User: The target is the staphylococcal secretory antigen SsaA, or possibly one domain of it: MKFKKLLSRLLLATGIMFAGTFTYQNIEHTHVSHAASYNYYNRGQCTWWAYQRRAQLGKPVSNRWGNAKNWYYNAQRSGYRTGHIPRRYAVMQSTAGYYGHVAVVERVYNNGSILVSEYNYNVPLGYGTRYLSRSAARSYNYIY

The starting binder is an antibody Fv: VH: QVQLVQSGAEVKKPGASVKVSCKASGYNFTFYYIHWVRQAPGQGLEWMGEIFPLTGITNYNEKFKSRVTMTRDTSTSTVYMELSSLRSEDTAVYYCARDGGGQGLDLWGQGTTVTVSS VL: DIQMTQSPSSLSASVGDRVTITCRASQGIDDDLAWYQQKPGKAPKLLIYSASKLHTGVPSRFSGSGSGTDFTFTISSLQPEDIATYYCQQLIIIPLTFGQGTKLEIK

Predicted structure:
């Protein structure tokens, strides 16, 4: 696993696509890439975590949606259901800030508050969680 | 190989406590919530609560909140459910189950029978 | 809390019959509903998730449909080994809740 991951990053940087070649070919053949296990987002970033968490949950998202601020639009173009109401395991998306932000909704409570998991929000390049009120949660975009 | 294995049957008196263990193997223990579900004889399934092993965060059914404690030990990939102040109506089979990440409860322990009798 | 109501509470059917069980949520749950099979003395077993998706290894005679508040579970051709109690469960909002169960027997 780590060896393949290192080789993929090295090949991508040098233009040698040994592991990346498999990834690119598989991506070109499917709307959900055969490289779903291959996370192209930068490790430690919110996009990296959201991709990883959705993959763990069996609810994959694209590894090609770019910066977090673009995810809502790119999800819509990719045929994902989207909205403004939090749902369990949805991607919570904000266009605020330089790159935007994404988190994953872990739980929704009866009072409309939510628990999210995320990288690089309160913990630089690392894992954190937040509880958000109903009103705060309703101010974001969601990818289902 | 992917499994949840629970501790053995217990017989308790009213007012005592019981602590049931649930050991996970064959998958990444910290990625998935573990739920506790009980079933009284001849009755349906009742959700007691859940724990996220990565963080230890719990959510309890309000019915049990004053008497239930769920914990985990990541070094042994084990979750625990402790139910205190036992009553005869707590006689049930207690299951742990993995939340399969949007695929419902896809992995279940074998169940632990707890009998509360005077 | 979201109440889940199954109908019927029990039924008997013959091998080969089409069997239908319904589950009604007290409020909208989108498609975030699972169906479980529990044979006597055994742990429950996941059959269907997201209202209509078959869990790995589940025979194709099992199916589910619905969204919102009204859901249906169907066995297209009942087999002897399908004797069990069947439960629905909503997974959208804490606390999670199960239906009361439907006991299925073979005539």
């Amino acid at each position: 696993m780590k060896f393949k991951k290192l080789l993929s990053r090295l090949l991508l940087a040098t233009g040698i696509m040994f592991a990346g070649t498999f990834t690119y070919q598989n991506i070109e053949h499917t709307h959900v890439s055969h490289a779903a296990s291959y996370n192209y987002y930068n490790r430690g970033q919110c996009t990296w975590w959201a991709y990883q968490r959705r993959a763990q949950l069996g609810k994959p998202v694209s590894n090609r949606w770019g910066n977090a601020k673009n995810w809502y639009y790119n999800a819509q173009r990719s045929g994902y259901r989207t909205g403004h109401i939090p749902r369990r395991y949805a991607v919570m998306q904000s266009t605020a800030g330089y790159y935007g932000h994404v988190a994953v909704v872990e739980r929704v409570y009866n009072n409309g508050s939510i628990l999210v998991s995320e990288y690089n929000y309160n913990v630089p390049l690392g894992y954190g969680t937040r509880y958000l009120s109903r009103s705060a949660a309703r101010s974001y975009n969601y990818i289902y | 190989q992917v499994q949840l294995v629970q501790s053995g049957a217990e017989v308790k008196k009213p007012g005592a406590s019981v602590k049931v263990s649930c050991k996970a193997s064959g998958y990444n223990f910290t990625f998935y919530y573990i739920h506790w579900v009980r079933q009284a004889p001849g009755q349906g399934l009742e959700w007691m609560g859940e724990i996220f092993p990565l963080t230890g965060i719990t959510n309890y059914n309000e019915k049990f909140k004053s008497r239930v404690t769920m914990t985990r030990d990541t070094s042994t990939s084990t979750v625990y459910m402790e139910l205190s102040s036992l009553r005869s109506e707590d006689t049930a089979v207690y299951y742990c189950a993995r939340d399969g990440g949007g695929q419902g409860l896809d992995l279940w322990g074998q169940g632990t029978t707890v009998t509360v009798s005077s | 809390d979201i109440q889940m109501t199954q109908s019927p509470s029990s039924l008997s059917a013959s091998v080969g019959d089409r069997v239908t069980i319904t589950c009604r949520a007290s409020q909208g749950i989108d498609d975030d509903l699972a169906w479980y099979q529990q044979k006597p003395g055994k742990a429950p077993k996941l059959l269907i998730y997201s209202a209509s998706k078959l869990h790995t290894g589940v025979p194709s005679r099992f199916s589910g449909s619905g969204s919102g508040t009204d859901f249906t579970f169907t066995i297209s051709s009942l087999q002897p080994e399908d004797i069990a109690t069947y439960y629905c469960q909503q997974l959208i909002i804490i606390p999670l809740t199960f239906g009361q169960g439907t006991k299925l027997e073979i005539k």

Where does it sit?

Model: It covers helix residues R53, Q56 and L57, loop residues R87, R88 and N110, and strand residues Y89, E106 to Y109, L115, Y127, T129 and Y131. The arginines offer positive charge, and the tyrosines and aliphatic residues offer packing surface. Every structure and binding effect here is a computational prediction, not a measurement.

H: and L: mark the binder's heavy and light chains, and unprefixed residues are the target's. Numbering runs sequentially along each chain. Each trial is compared with the template, the best design so far.

User: Is the first trial, H:F31G + H:Y33F + H:I57F, harmful or helpful?

Model: Very harmful, the prediction suggests. In the template, H:F31 in CDR-H1 lies against Q56 and hydrogen-bonds to R53 through the backbone, H:Y33 rests on R107, and H:I57 in CDR-H2 meets L115. The variant cannot be placed reliably. Losing a side chain, losing a hydroxyl or adding bulk could each be responsible, and none is kept.

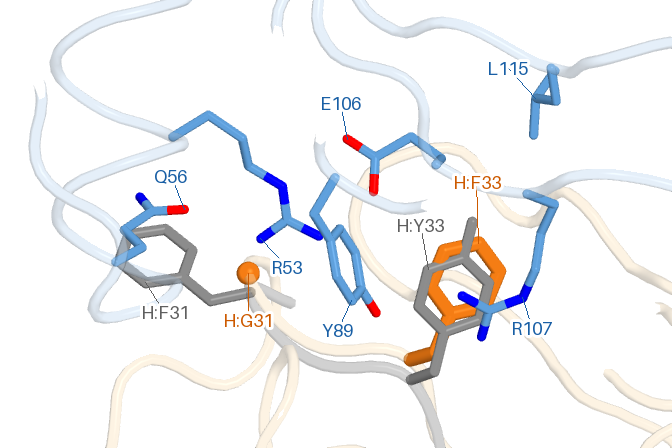
H:Y33F and H:F31G near R53, Q56, E106 and R107, with old side chains gray, new ones orange and target residues blue. Here and below, any dashes link polar atoms that lie close in one sampled model; the text counts only contacts that most of the models share.

User: Would you expect H:H35Q + H:L54K + H:N59E to help the binder engage the target?

Model: No, it should hinder engagement. Position H:35 loses its faint contact with R107, while H:K54 still lies on Y127 as the leucine does. H:E59 rests against R107 and Y109 but lacks the asparagine's hydrogen bond to Y109.

The pose also shifts. H:E50 gains a salt bridge to R88, and H:I57 and H:T58 gain backbone hydrogen bonds to R107. However, H:E50 stops packing against R107, the H:D99 bridge to R107 breaks, and L:L91 loses its backbone bond to R88. The losses seem to outweigh the gains, and the template stays.

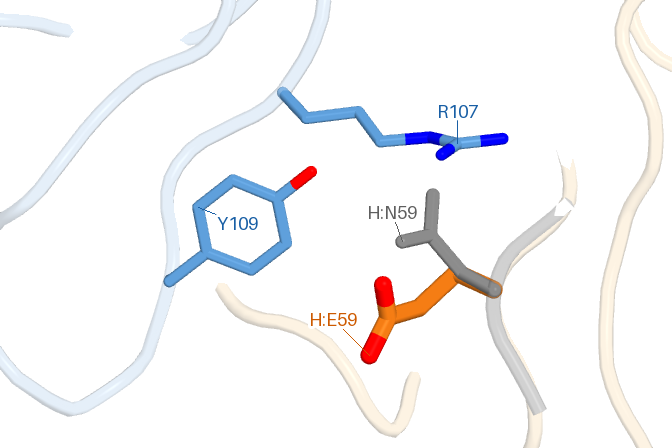
H:N59E beside R107 and Y109.

User: Is the L:D30Y variant predicted to bind more strongly?

Model: Yes, it appears to, and it becomes the template. L:D30 in CDR-L1 both lies against R87 and forms a salt bridge with it. Tyrosine keeps the packing, and nearby L:D32 gains a bridge to R87. An aromatic ring suits arginine's flat guanidinium group, so the loop probably gains surface while a neighbor supplies the charge.

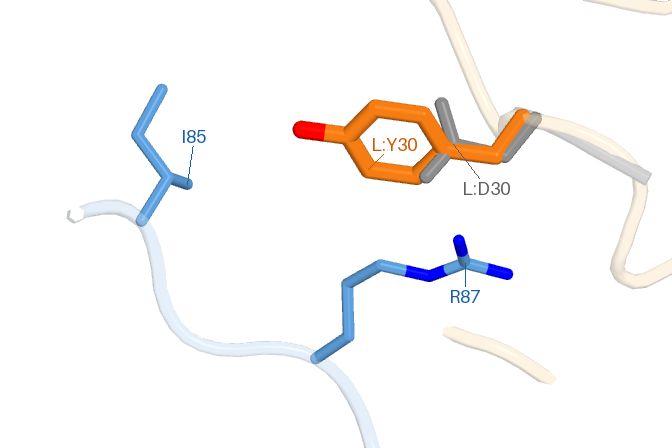
L:D30Y with I85 and R87.

User: Does H:G101Y + L:D31E + L:L91D harm or help?

Model: It is predicted to do considerable harm. H:G101 in CDR-H3 grazes L57 and Y89, L:D31 pairs with R87, and L:L91 in CDR-L3 makes a backbone hydrogen bond to R88. No dependable pose emerges for the variant. The tyrosine may lack room, or the acids may fit poorly despite the nearby arginines. All three changes are dropped.

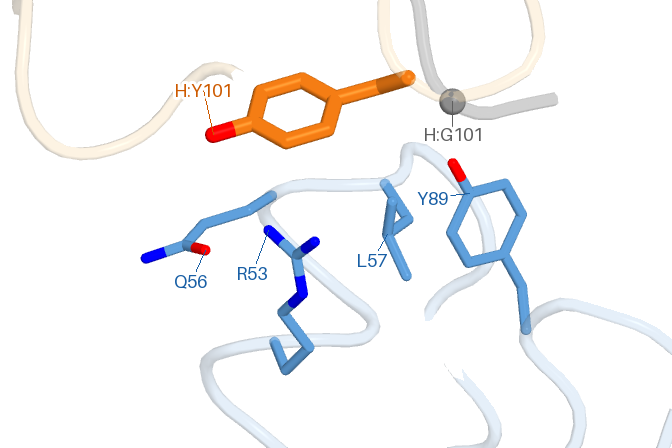
H:G101Y with R53, Q56, L57 and Y89.

User: Should H:E50L + H:D99N + L:L96I improve engagement?

Model: No, it should hinder it severely. H:E50 forms a salt bridge with R107, H:D99 bridges to both R88 and R107, and L:L96 has no lasting target contact. The variant's position is uncertain. Neutralizing both acids plausibly leaves those arginines without partners, though no change is tested alone. The template stands.

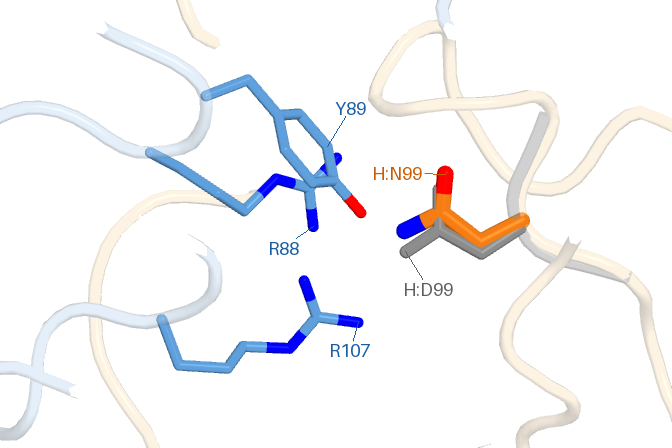
H:D99N near R88, Y89 and R107, with the variant laid onto the template's pose.

User: Is H:N59L + L:Y30N predicted to strengthen binding?

Model: No, predicted binding is far weaker, so neither is kept. H:N59 in CDR-H2 touches and hydrogen-bonds to Y109, and L:Y30 rests on R87. Leucine's side chain cannot make that bond, and asparagine offers less surface than tyrosine. Either could matter, but the model settles on no trustworthy pose to show which.

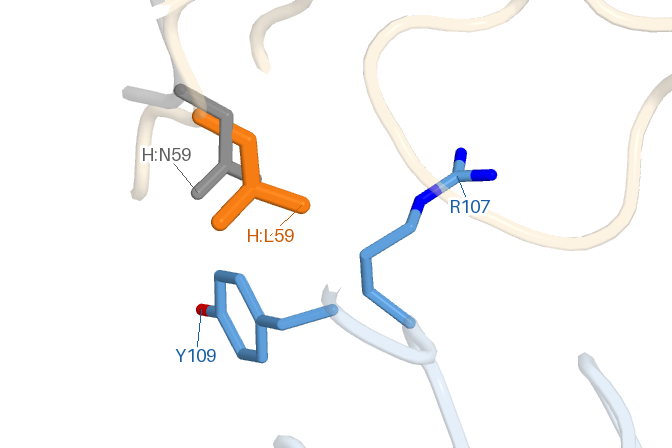
H:N59L with R107 and Y109.

User: Is H:G100Y alone harmful or helpful?

Model: Very harmful, by the prediction, and it is discarded. H:G100 only brushes L57, and with tyrosine there the binder has no reliable placement. Glycine takes little room and allows backbone angles that other residues resist, so CDR-H3 may depend on it for its shape or fit.

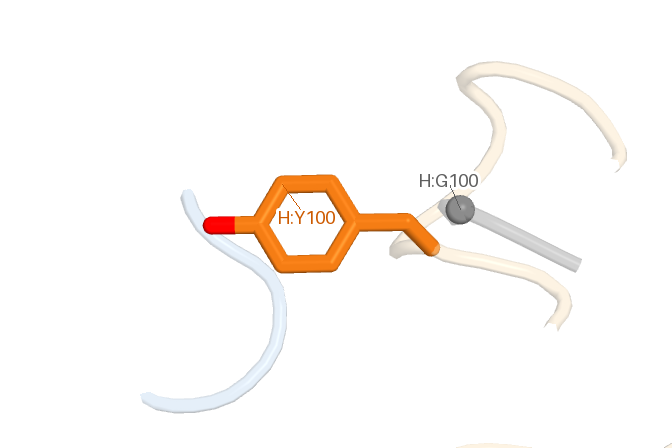
H:G100Y, with no target residue close enough to be drawn.

User: Would you expect H:Y32K + H:G100L + L:I94R to help?

Model: No, engagement should suffer greatly. H:Y32 hydrogen-bonds to the backbone of Q56, and H:G100 skims L57. L:I94 lies against R107 and Y109 and makes backbone-to-backbone hydrogen bonds with V108 and N110. The variant's pose is unresolved. It adds positive charge to a binder facing arginines and again replaces H:G100, either of which might be enough. The template is unchanged.

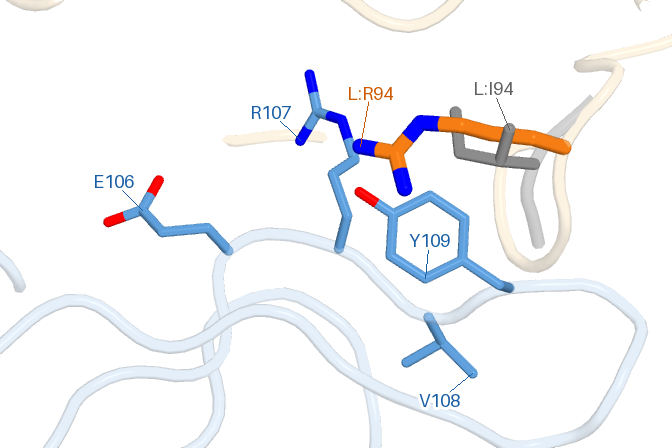
L:I94R near E106, R107, V108 and Y109, with the variant laid onto the template's pose.

User: Is the H:H35F variant predicted to bind more strongly?

Model: No, it appears comparable. The histidine barely reaches R107, and phenylalanine makes similarly slight contact with R88 and R107. H:D99 gains a hydrogen bond to Y89, without a clear benefit. This marginal contact seems to tolerate either ring, and the template keeps histidine.

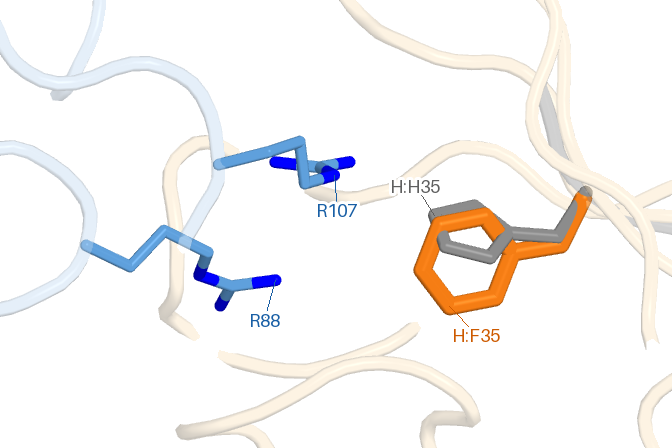
H:H35F with R88 and R107, the old binder laid onto the new pose.

User: Is H:T55V harmful or helpful?

Model: Markedly harmful in the prediction, so threonine stays. Both residues sit against Y127 from CDR-H2, so the contacts do not explain the drop. Valine replaces threonine's hydroxyl with a methyl group, and that hydroxyl might support the loop or favor its exposure to water.

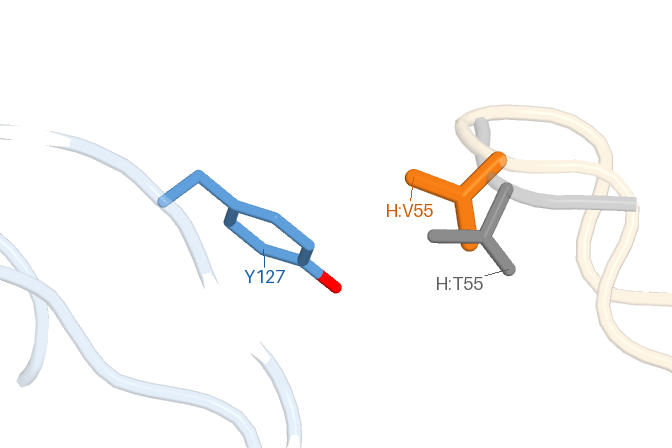
H:T55V beside Y127.

User: Should H:G101W + L:I93W help the binder engage?

Model: No, it should be a major hindrance. H:G101 lightly touches L57 and Y89, while L:I93 in CDR-L3 fits against Y109 and N110. With two tryptophans, no convincing pose is found. Crowding at either position is plausible, and both changes are left behind.

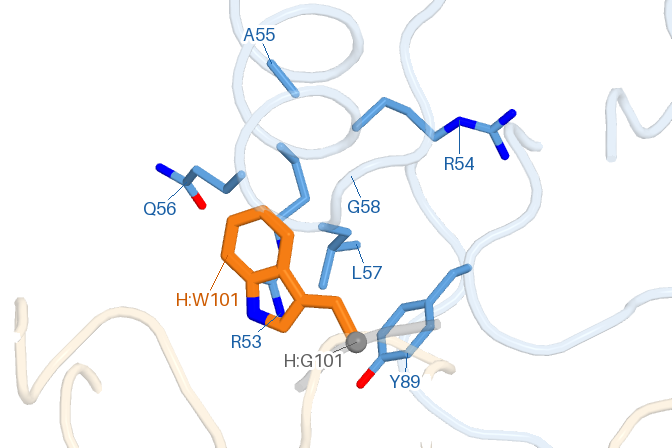
H:G101W near R53 to G58 and Y89, with the variant laid onto the template's pose.

User: Is H:F31T + L:I93V predicted to bind more strongly?

Model: Yes, it appears stronger, and both changes enter the template. H:T31 keeps the backbone hydrogen bond to R53 and the contact with Q56, so neither requires an aromatic ring. L:V93 rests on V108, whereas the isoleucine meets Y109 and N110. Smaller branched side chains may fit more comfortably, but the credit cannot be divided.

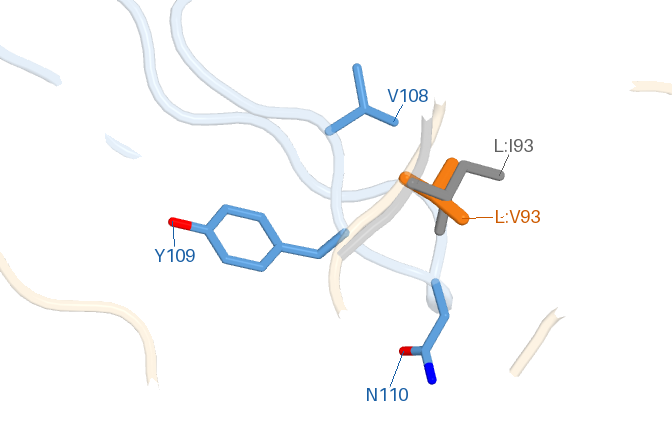
L:I93V with V108, Y109 and N110, the old binder laid onto the new pose.

User: Does L:Y30R harm or help?

Model: It is predicted to harm binding badly. L:Y30 lies on R87, and the arginine variant cannot be positioned with any certainty. Repulsion between like charges is a reasonable inference, since both aspartate and tyrosine are accommodated here. The template keeps tyrosine.

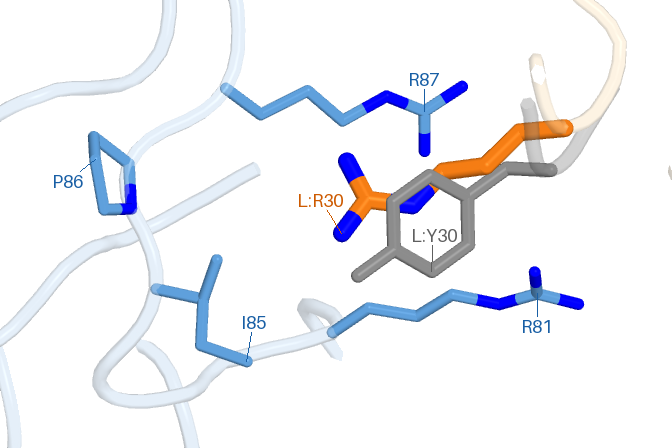
L:Y30R with R81, I85, P86 and R87.

User: Would you expect H:N28T + H:D99E + L:Y30T to help engagement?

Model: Yes, it should help, and this becomes the template. Neither residue at H:28 makes sustained target contact. H:E99 keeps the salt bridges to R88 and R107 and adds a hydrogen bond to Y89, perhaps through its longer reach. L:T30 still rests on R87, so that contact needs no ring.

Elsewhere, L:D32 switches its bridge from R87 to R88, L:Q27 gains a hydrogen bond to N110, and L:V93 gains contact with Y109. The richer network may explain the improvement, though no single change can claim it.

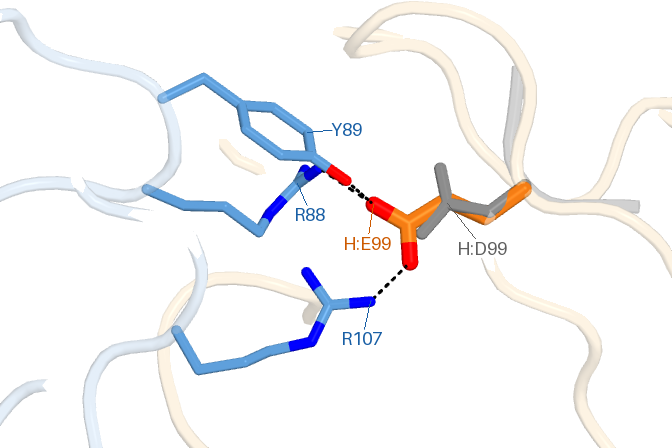
H:D99E with R88, Y89 and R107.

User: Is the L:V93W variant predicted to bind more strongly?

Model: No, it appears to bind much more weakly, and valine stays. Tryptophan touches V108, Y109 and N110, just as valine does in this template, but the L:Q27 hydrogen bond to N110 disappears. The large ring may disturb its surroundings, which would also fit the earlier trial containing L:I93W.

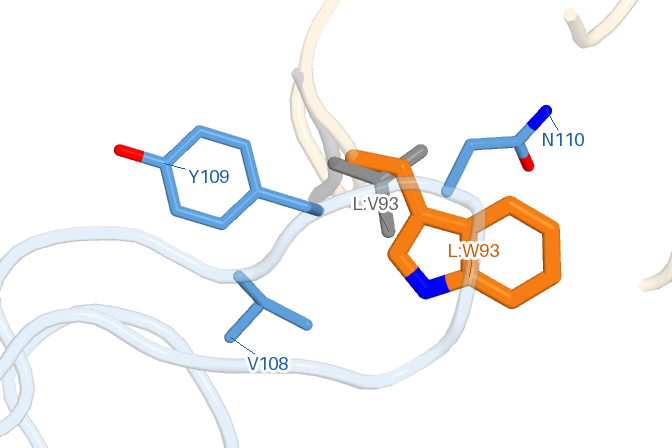
L:V93W against V108, Y109 and N110.

User: Is H:L54F + L:I92M + L:I94Y harmful or helpful?

Model: Very harmful, according to the prediction. H:L54 lies on Y127, L:I92 grazes V108, and L:I94 packs against R107 and Y109 while its backbone pairs with V108 and N110. The variant has no well-defined pose. Aromatic bulk may upset these close fits, but the cause is not isolated, and the template stands.

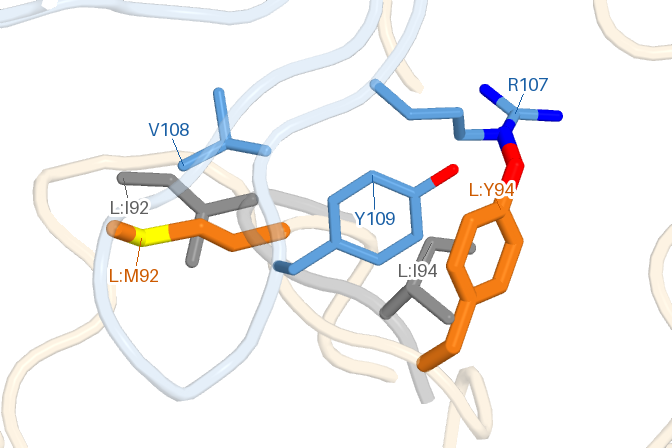
L:I94Y and L:I92M near R107, V108 and Y109.

User: Which design is best overall?

Model: The template from trial 14, which differs from the start by H:N28T + H:F31T + H:D99E + L:D30T + L:I93V. It is predicted to bind far better than the start, with a confidently modelled interface.

Its sequences are: VH: QVQLVQSGAEVKKPGASVKVSCKASGYTFTTYYIHWVRQAPGQGLEWMGEIFPLTGITNYNEKFKSRVTMTRDTSTSTVYMELSSLRSEDTAVYYCAREGGGQGLDLWGQGTTVTVSS VL: DIQMTQSPSSLSASVGDRVTITCRASQGITDDLAWYQQKPGKAPKLLIYSASKLHTGVPSRFSGSGSGTDFTFTISSLQPEDIATYYCQQLIVIPLTFGQGTKLEIK

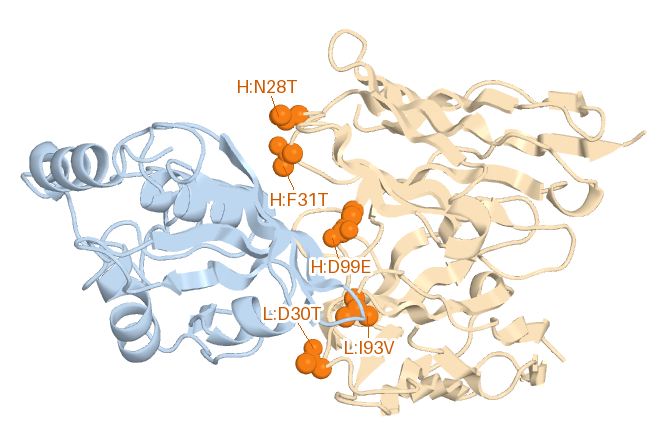
The whole final complex, with the target pale blue, the binder pale orange and side chains that differ from the start as orange spheres.

User: So what does this target want from a binder?

Model: The predictions favor well-placed acids around R88 and R107: H:E50 pairs with R107, H:E99 with both, and L:D32 with R88. H:Y33 adds packing on R107 and a hydrogen bond to E106. Beside R87, L:30 accommodates tyrosine or threonine without needing a charge.

Along R107 to N110, they favor compact aliphatic residues at L:93 and L:94, the latter pairing with the target's backbone, supported by hydrogen bonds from H:N59 to Y109 and L:Q27 to N110. L:L91 holds against R88. H:T31 and H:F52 cover the helix, H:L54 and H:T55 meet Y127, and H:I57 meets L115.

The single changes argue against arginine at L:30, tryptophan at L:93, tyrosine at H:100 and valine at H:55. Less directly, the combined trials argue against neutralizing H:50 and H:99, enlarging H:G101, or putting a large or positive side chain at L:94.